Engineer: The target is a VOC domain-containing protein: MITHFSKLTLQTVSIQGVHQVYADRLGFPISSQSDKQITFQVTPDFRLTFVEVYEPISPAHIAFQVPYSLFHESAKKIKESGLLIVRWEDGHDIDEEKGRLNLYFRDGDGNLLEIIAHEYVSEEVVEPSTPLHVLYLREVGCPVESVPVFTQWLKSNLSMKTYEDGDIFNFVISGTAHIVATWKNRPWIPIAMKALPPKMHVTFGTPDQTFLQKVRRRFEKSNVLFHSDAQELTFVKKGYSFSVIHTPEFAPDIPSKLQLPLSIST

The starting nanobody, numbered sequentially, is: EVQLVESGGGLVQPGGSLTLSCAASGSIADSLVLAWYRQAPGKKRELVAGIFILGFLAYADSVKGRFTISRDNAKNSVYLQMNSLRAEDTAVYYCAVILDPETEEAHWGQGTLVTVSS

Predicted starting complex, target first:
Amino acid sequence: MITHFSKLTLQTVSIQGVHQVYADRLGFPISSQSDKQITFQVTPDFRLTFVEVYEPISPAHIAFQVPYSLFHESAKKIKESGLLIVRWEDGHDIDEEKGRLNLYFRDGDGNLLEIIAHEYVSEEVVEPSTPLHVLYLREVGCPVESVPVFTQWLKSNLSMKTYEDGDIFNFVISGTAHIVATWKNRPWIPIAMKALPPKMHVTFGTPDQTFLQKVRRRFEKSNVLFHSDAQELTFVKKGYSFSVIHTPEFAPDIPSKLQLPLSIST
Amino acid sequence: EVQLVESGGGLVQPGGSLTLSCAASGSIADSLVLAWYRQAPGKKRELVAGIFILGFLAYADSVKGRFTISRDNAKNSVYLQMNSLRAEDTAVYYCAVILDPETEEAHWGQGTLVTVSS
Repeated sequence: MITHFSKLTLQTVSIQGVHQVYADRLGFPISSQSDKQITFQVTPDFRLTFVEVYEPISPAHIAFQVPYSLFHESAKKIKESGLLIVRWEDGHDIDEEKGRLNLYFRDGDGNLLEIIAHEYVSEEVVEPSTPLHVLYLREVGCPVESVPVFTQWLKSNLSMKTYEDGDIFNFVISGTAHIVATWKNRPWIPIAMKALPPKMHVTFGTPDQTFLQKVRRRFEKSNVLFHSDAQELTFVKKGYSFSVIHTPEFAPDIPSKLQLPLSIST
Repeated sequence: EVQLVESGGGLVQPGGSLTLSCAASGSIADSLVLAWYRQAPGKKRELVAGIFILGFLAYADSVKGRFTISRDNAKNSVYLQMNSLRAEDTAVYYCAVILDPETEEAHWGQGTLVTVSS
């Protein structure tokens, strides 16, 4: 099964702007940098890469999971960083509902960033990383023309799951990875910004080599253009680029130890 | 409706080089995938090299370090530089493109034969 997001590649208009936000203000460690690309080692299991482009970009939405007990410390770091905090219409910033906390903020490219915490997430399974206390990348927003079509494809081909199947919004989940499938004309909460499709490359990790072979067999039957080797599958779906990579170092029981609802054994 | 025409195939000795070209009838600038595939007799078609979104490059393990994919958007063309050719590189080589995110339909060329033989 897919257990996590292993890497995400986004566009930027300025590598220096990304350096100022992610390295200088948020304290993400740089693992590599050139004049056209920068990569942060956000956690031991997740890397974030930006590629410089000279064309207009559509902002992405991503959410970092942080520990519930450390959420307000993480929020304080973001507020003190000088980054733009997104507020709800009534002016509040931190949103709270039944054991869930979130805060939205923006980077220099207008990406809608989020920290999110859930009381049900066990806090001693994954060590927090960076000054924000990131446990893992939780959410990647994928605006699409048809949410049901995209949801069913992910469930059938990547064995992902949903809590429920909506027509305009779904979390499509495997392990810690949550694809936010949303109708392209649905505004992102808490703002009324339409969910426009960003150009991005989304890399899932799996410690299970057998699962990777299963996905390969499914793709061979469907006449889909894809790249495949022993360690990786790469394909496009609904205008997004994806990879599934073999990550043998990732302990396969991490999602169940975290107490994630769709990963808990009955 | 994009049409793709490959050229540059032929007979070459082991260790030799060839450049394959693929001319598209329309713009490739906004492509989701630009790829070269090959098919040897009795084998499945396999991806040789691809350019994915954000310039992500993918190469088959058997060609890494020997083959290079490139593109020229002004000429609506895709290239495959093949160096250090081996007998197992003998195949029909196909250019492919995906342009439309909703249909995800691959458009294929007719293929060009590469034979590596002494």

Analyst: All structures and outcomes here are computed predictions, not measurements.

Engineer: The first candidate is L32E/A58V. Binder L32 in CDR1 rests against target V236 and G239, and A58 in CDR2 against target H227. How does it fare?

Analyst: It is predicted to be strongly deleterious. V58 still meets target H227, but E32 only grazes the leucine's partners. A charge beside that nonpolar patch may be costly, though neither swap is tested alone.

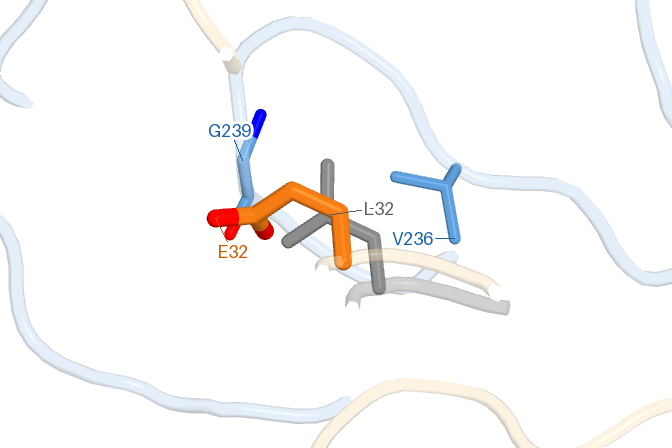
L32E is shown near target V236 and G239, with the old side chain gray, the new one orange and target residues blue. Each close-up shows one of several predicted models, with close polar atoms joined by dashes; the text goes by what most predictions agree on, which may be fewer bonds.

Engineer: What about L32W/A96L? It replaces the same leucine, plus a CDR3 alanine that just brushes target L225.

Analyst: The pair is predicted to be severely deleterious, and no reliable binding arrangement emerges. Both swaps add bulk, so crowding is plausible.

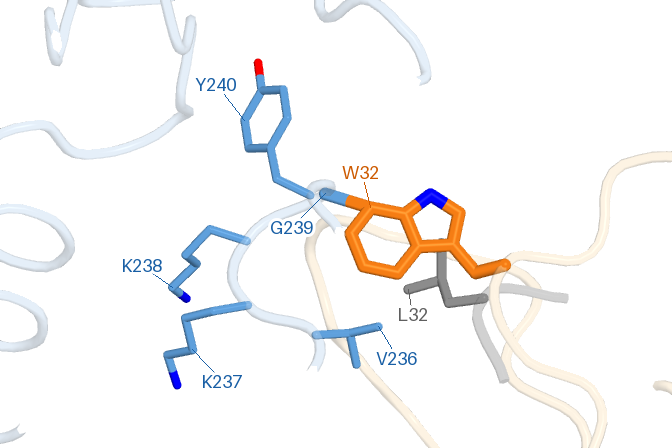
L32W is shown beside target residues V236 through Y240.

Engineer: In Y59F/A106V, the CDR2 tyrosine skims target H227, and the CDR3 alanine lies against target L225. What happens?

Analyst: The predicted effect is neutral, so the starting design remains the current lead. Both new residues keep those contacts, suggesting that the hydroxyl contributes little and that valine has room beside target L225.

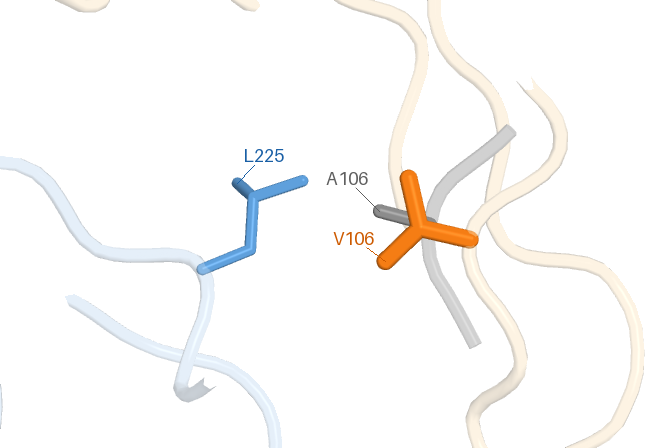
A106V is shown with target L225.

Engineer: P101W/E104W puts two tryptophans in CDR3. P101 grazes target K238 and G239, while E104 forms a salt bridge with target K237 and a hydrogen bond to the backbone of target K238.

Analyst: That is predicted to be highly deleterious, leaving the nanobody without a dependable placement. Tryptophan cannot replace glutamate's charge pairing, and two large rings may also distort the loop.

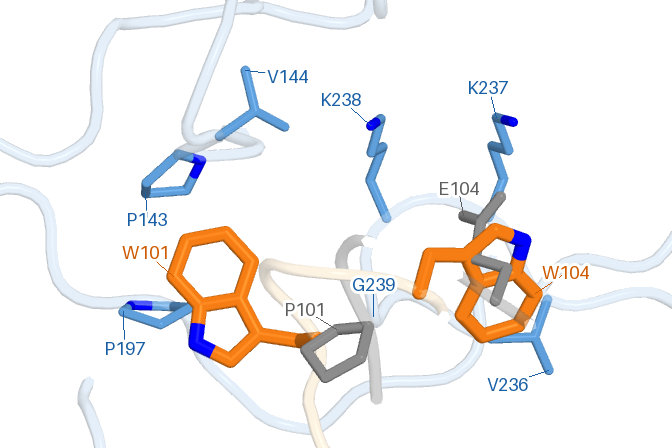
P101W/E104W is shown with target residues including K237, K238 and G239.

Engineer: How about I98F/P101T? It changes that proline together with CDR3 residue I98, which leans on target L225.

Analyst: The prediction is strongly deleterious, with no trustworthy complex to inspect. Phenylalanine might fit poorly against target L225, or losing proline's rigidity might loosen the loop.

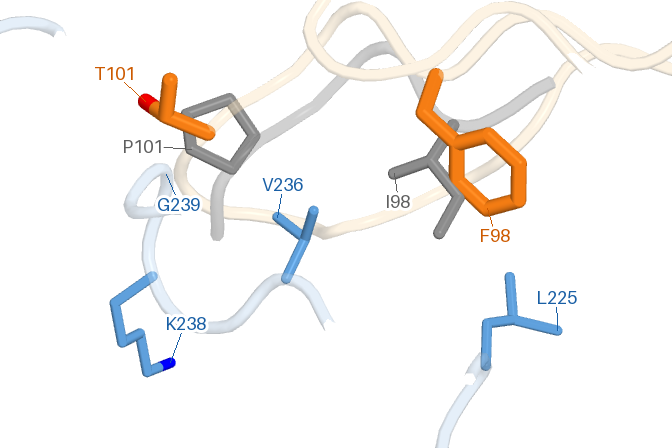
I98F/P101T is shown with target L225, V236, K238 and G239.

Engineer: Next is L54T/A106W. L54 in CDR2 nestles among target T9, L10, Q11, K199 and M200, and binder A106 touches target L225.

Analyst: These swaps are predicted to be markedly deleterious, and the binding geometry becomes uncertain. Threonine may be too short and polar for the leucine's niche, while tryptophan may overfill a spot that accepts valine.

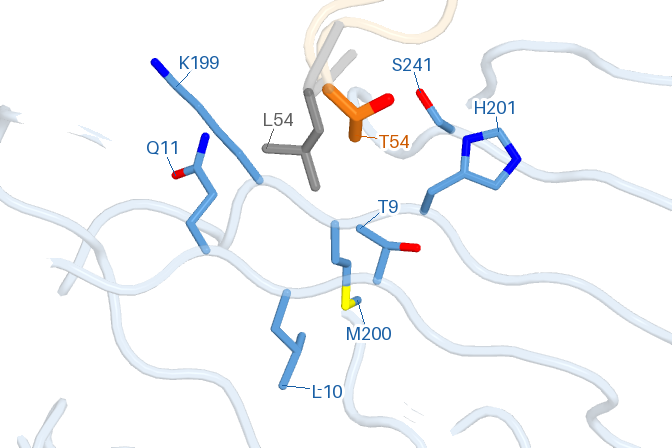
L54T is shown among target residues including T9, L10, Q11, K199 and M200.

Engineer: And L54M/F56S? Besides that leucine, it replaces a CDR2 ring lying against target H201 and T234.

Analyst: It is predicted to be strongly deleterious, without a convincing bound structure. Methionine stays hydrophobic, whereas serine gives up the whole ring, making F56S the likelier cause, although either could contribute.

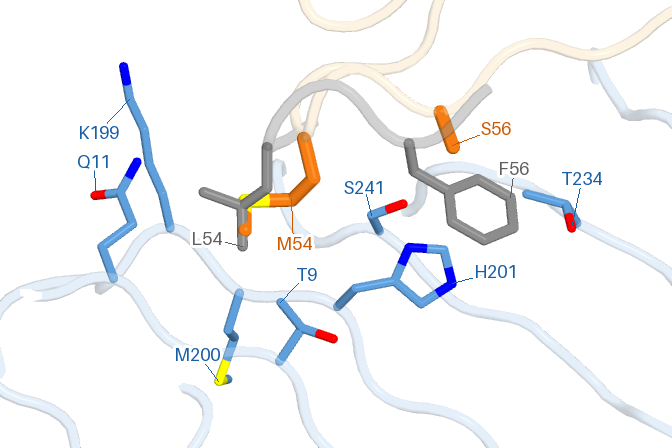
L54M/F56S is shown with target residues including M200, H201 and T234.

Engineer: What does F56Y do alone, adding a hydroxyl to the ring beside target H201 and T234?

Analyst: It is predicted to be beneficial, and this candidate becomes the current lead. Y56 keeps both contacts and also reaches target E232, forming a hydrogen bond. Binder F52 gains target H227, although binder E102 loses a backbone hydrogen bond with target K238. The benefit probably comes from adding a polar partner while preserving aromatic packing.

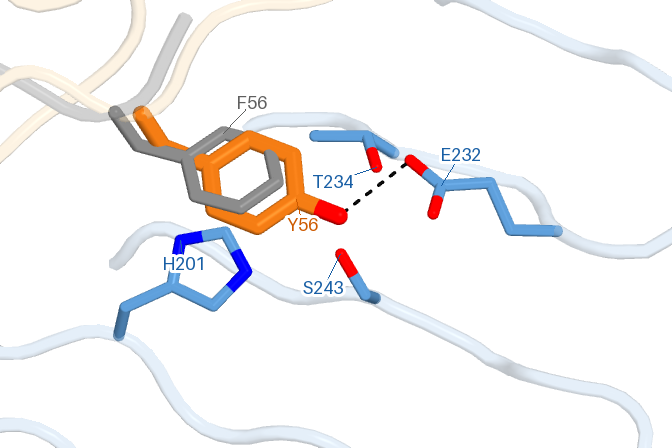
F56Y is shown with target H201, E232, T234 and S243.

Engineer: On that lead, consider S31A/F52L. S31 in CDR1 has no steady partner, while F52 in CDR2 covers target H227, T234, F235 and V236.

Analyst: A large deleterious effect is predicted. A31 makes no lasting contact, and L52 retains only target V236. Binder Y59 and P101 pick up contacts, but these apparently cannot replace a broad aromatic face lying across the target's strands.

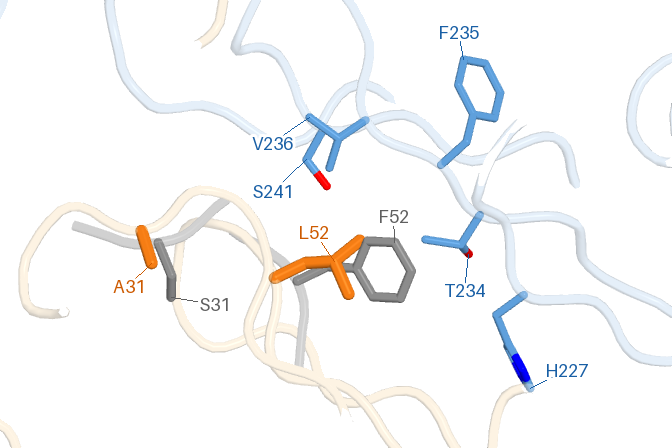
S31A/F52L is shown with target residues including H227, T234, F235 and V236.

Engineer: L32Q/V33L changes neighbors in CDR1. Both old residues touch target V236, and L32 also meets target G239. What is the outcome?

Analyst: The pair is predicted to be beneficial and joins F56Y in the current lead. Q32 only skims the target, while L33 reaches target L225. Binder I53 gains target V236 and G239, and binder E102 recovers its backbone hydrogen bond. The loops may settle better together, with uncharged glutamine perhaps easier to accommodate than glutamate, but neither swap can take sole credit.

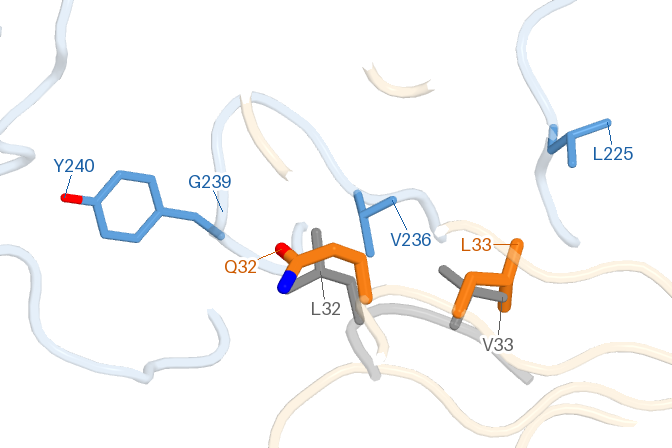
L32Q/V33L is shown with target L225, V236, G239 and Y240.

Engineer: What about Y56S/P101N? Binder Y56 contacts target H201 and T234 and hydrogen-bonds to target E232, while the proline brushes target K238 and G239.

Analyst: It is predicted to be severely deleterious, and the nanobody cannot be placed with confidence. Serine has a hydroxyl but lacks tyrosine's reach and packing surface, a likely cost. Losing the proline may add to it.

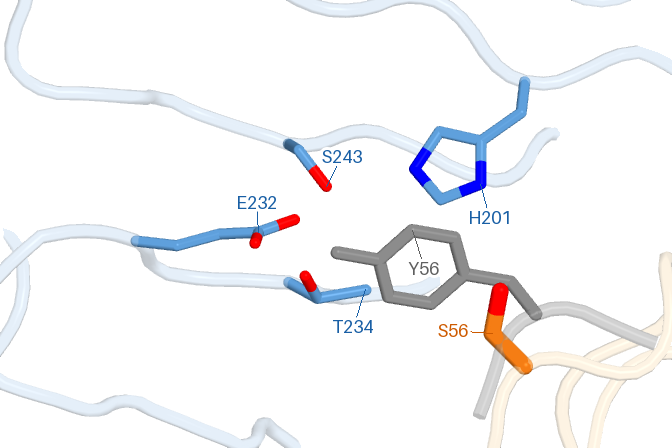
Y56S is shown with target H201, E232, T234 and S243.

Engineer: Consider L33W/E102K. Binder L33 rests on target L225, and E102 in CDR3 touches target E145 while making a salt bridge and backbone hydrogen bond with target K238.

Analyst: This comes out as highly deleterious in the prediction, with no reliable complex. Lysine would face another positive charge, and tryptophan may be too large at position 33, so either could be responsible.

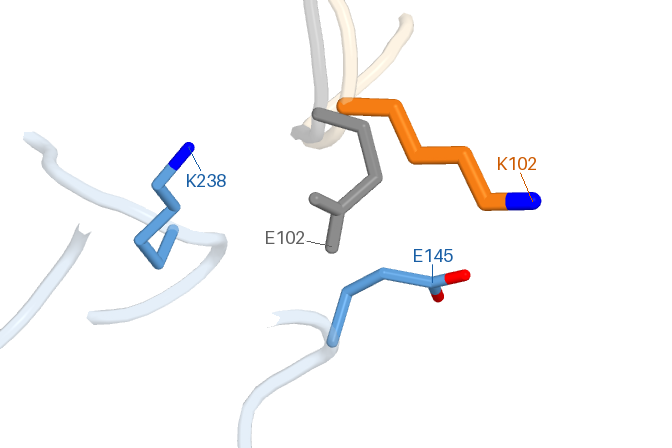
E102K is shown with target E145 and K238.

Engineer: How does S31A/A58T compare? Binder S31 still has no steady partner, and A58 sits against target H227.

Analyst: It is predicted to be beneficial, and both swaps enter the current lead. T58 touches target T234 as well as H227, and binder Y56 packs against target E232. A31 makes no stable contact, so threonine filling a small gap is the likelier explanation, though it is not isolated.

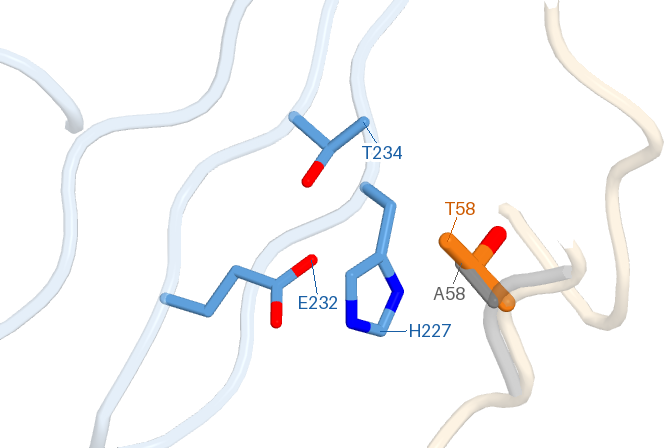
A58T is shown with target H227, E232 and T234.

Engineer: P101L/E102R replaces the proline near target K238 and G239, and the glutamate paired with that lysine. What follows?

Analyst: The swaps are predicted to be strongly deleterious, with the bound arrangement unresolved. As with E102K, charge reversal probably turns attraction to target K238 into repulsion, though the loop also loses its proline.

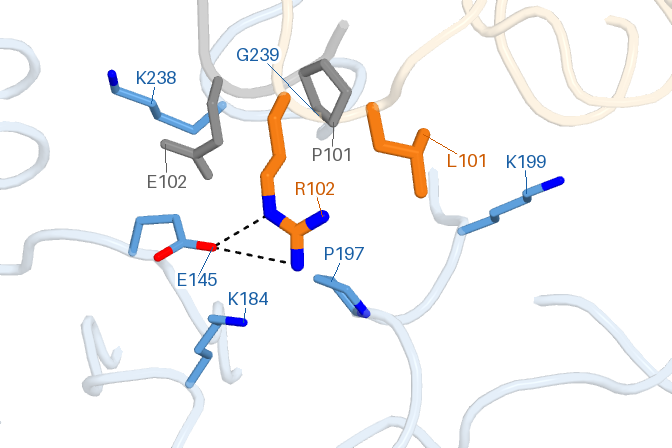
P101L/E102R is shown with target residues including E145, K238 and G239.

Engineer: And D30T? In the current lead, this CDR1 aspartate forms a salt bridge with target K199.

Analyst: It is predicted to be neutral, so D30 stays. T30 has no steady target contact, suggesting that the bridge adds little overall, as is common when water competes for charged groups.

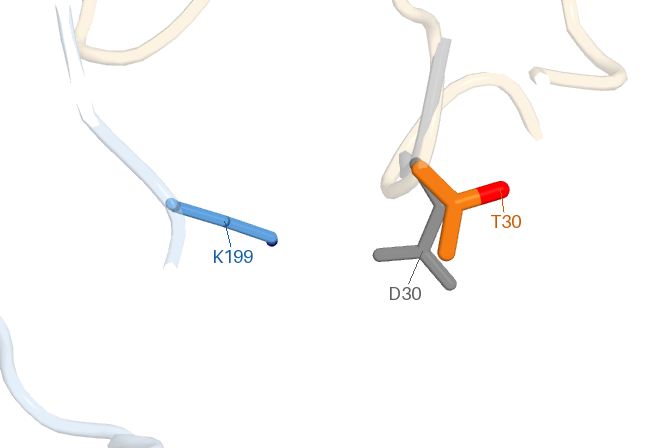
D30T is shown with target K199.

Engineer: L33I exchanges the CDR1 leucine on target L225 for its isomer. How does that fare?

Analyst: It is predicted to be strongly deleterious and is not kept. I33 touches target L225 and V236, and some contacts appear elsewhere. However, binder F52 loses target H227, binder I53 loses its backbone hydrogen bond with target S241, and binder Y56 no longer packs against target E232. Branching nearer the backbone may shift how CDR2 sits.

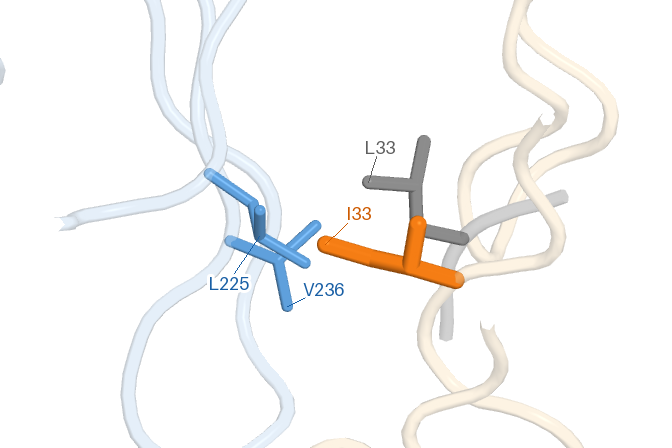
L33I is shown with target L225 and V236.

Engineer: Which candidate is best overall?

Analyst: The one carrying S31A/L32Q/V33L/F56Y/A58T. Together these swaps are predicted to be strongly beneficial relative to the start, with a confidently modelled interface.

Its sequence is: EVQLVESGGGLVQPGGSLTLSCAASGSIADAQLLAWYRQAPGKKRELVAGIFILGYLTYADSVKGRFTISRDNAKNSVYLQMNSLRAEDTAVYYCAVILDPETEEAHWGQGTLVTVSS

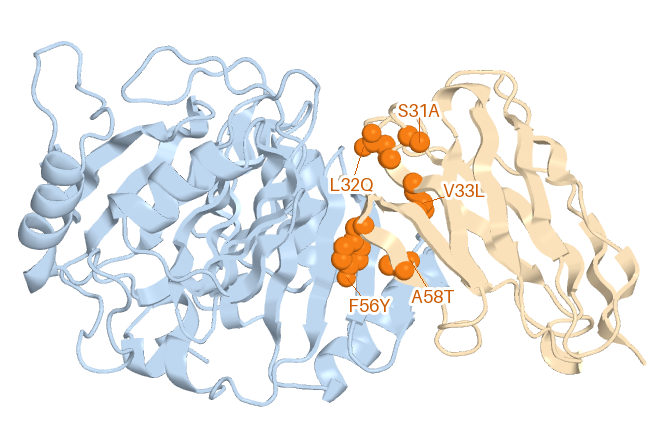
The whole final complex is shown with the target pale blue, the binder pale orange and side chains that differ from the start as orange spheres.

Engineer: What does this target want from a binder?

Analyst: The predictions favor a CDR2 that covers the target's strands. That means an aromatic ring at binder position 52 over target H227 and T234 through V236, hydrophobic residues at 53 and 54 near target K199, tyrosine at 56 reaching target E232, and a small residue such as threonine at 58.

They also favor nonpolar packing around target L225, supplied by binder L33, I98, A106 and framework W108, with leucine clearly preferred over isoleucine at 33. Glutamates at binder positions 102 and 104 complement target K238 and K237, while the charge at binder position 30 appears dispensable.

The cautions come mostly from paired swaps and are less certain. In the binder, the predictions argue against losing the rings at 52 or 56, placing a positive charge at 102, replacing L54, P101 or E104, putting glutamate at 32, or adding bulky aromatics at 32, 33, 98 or 106.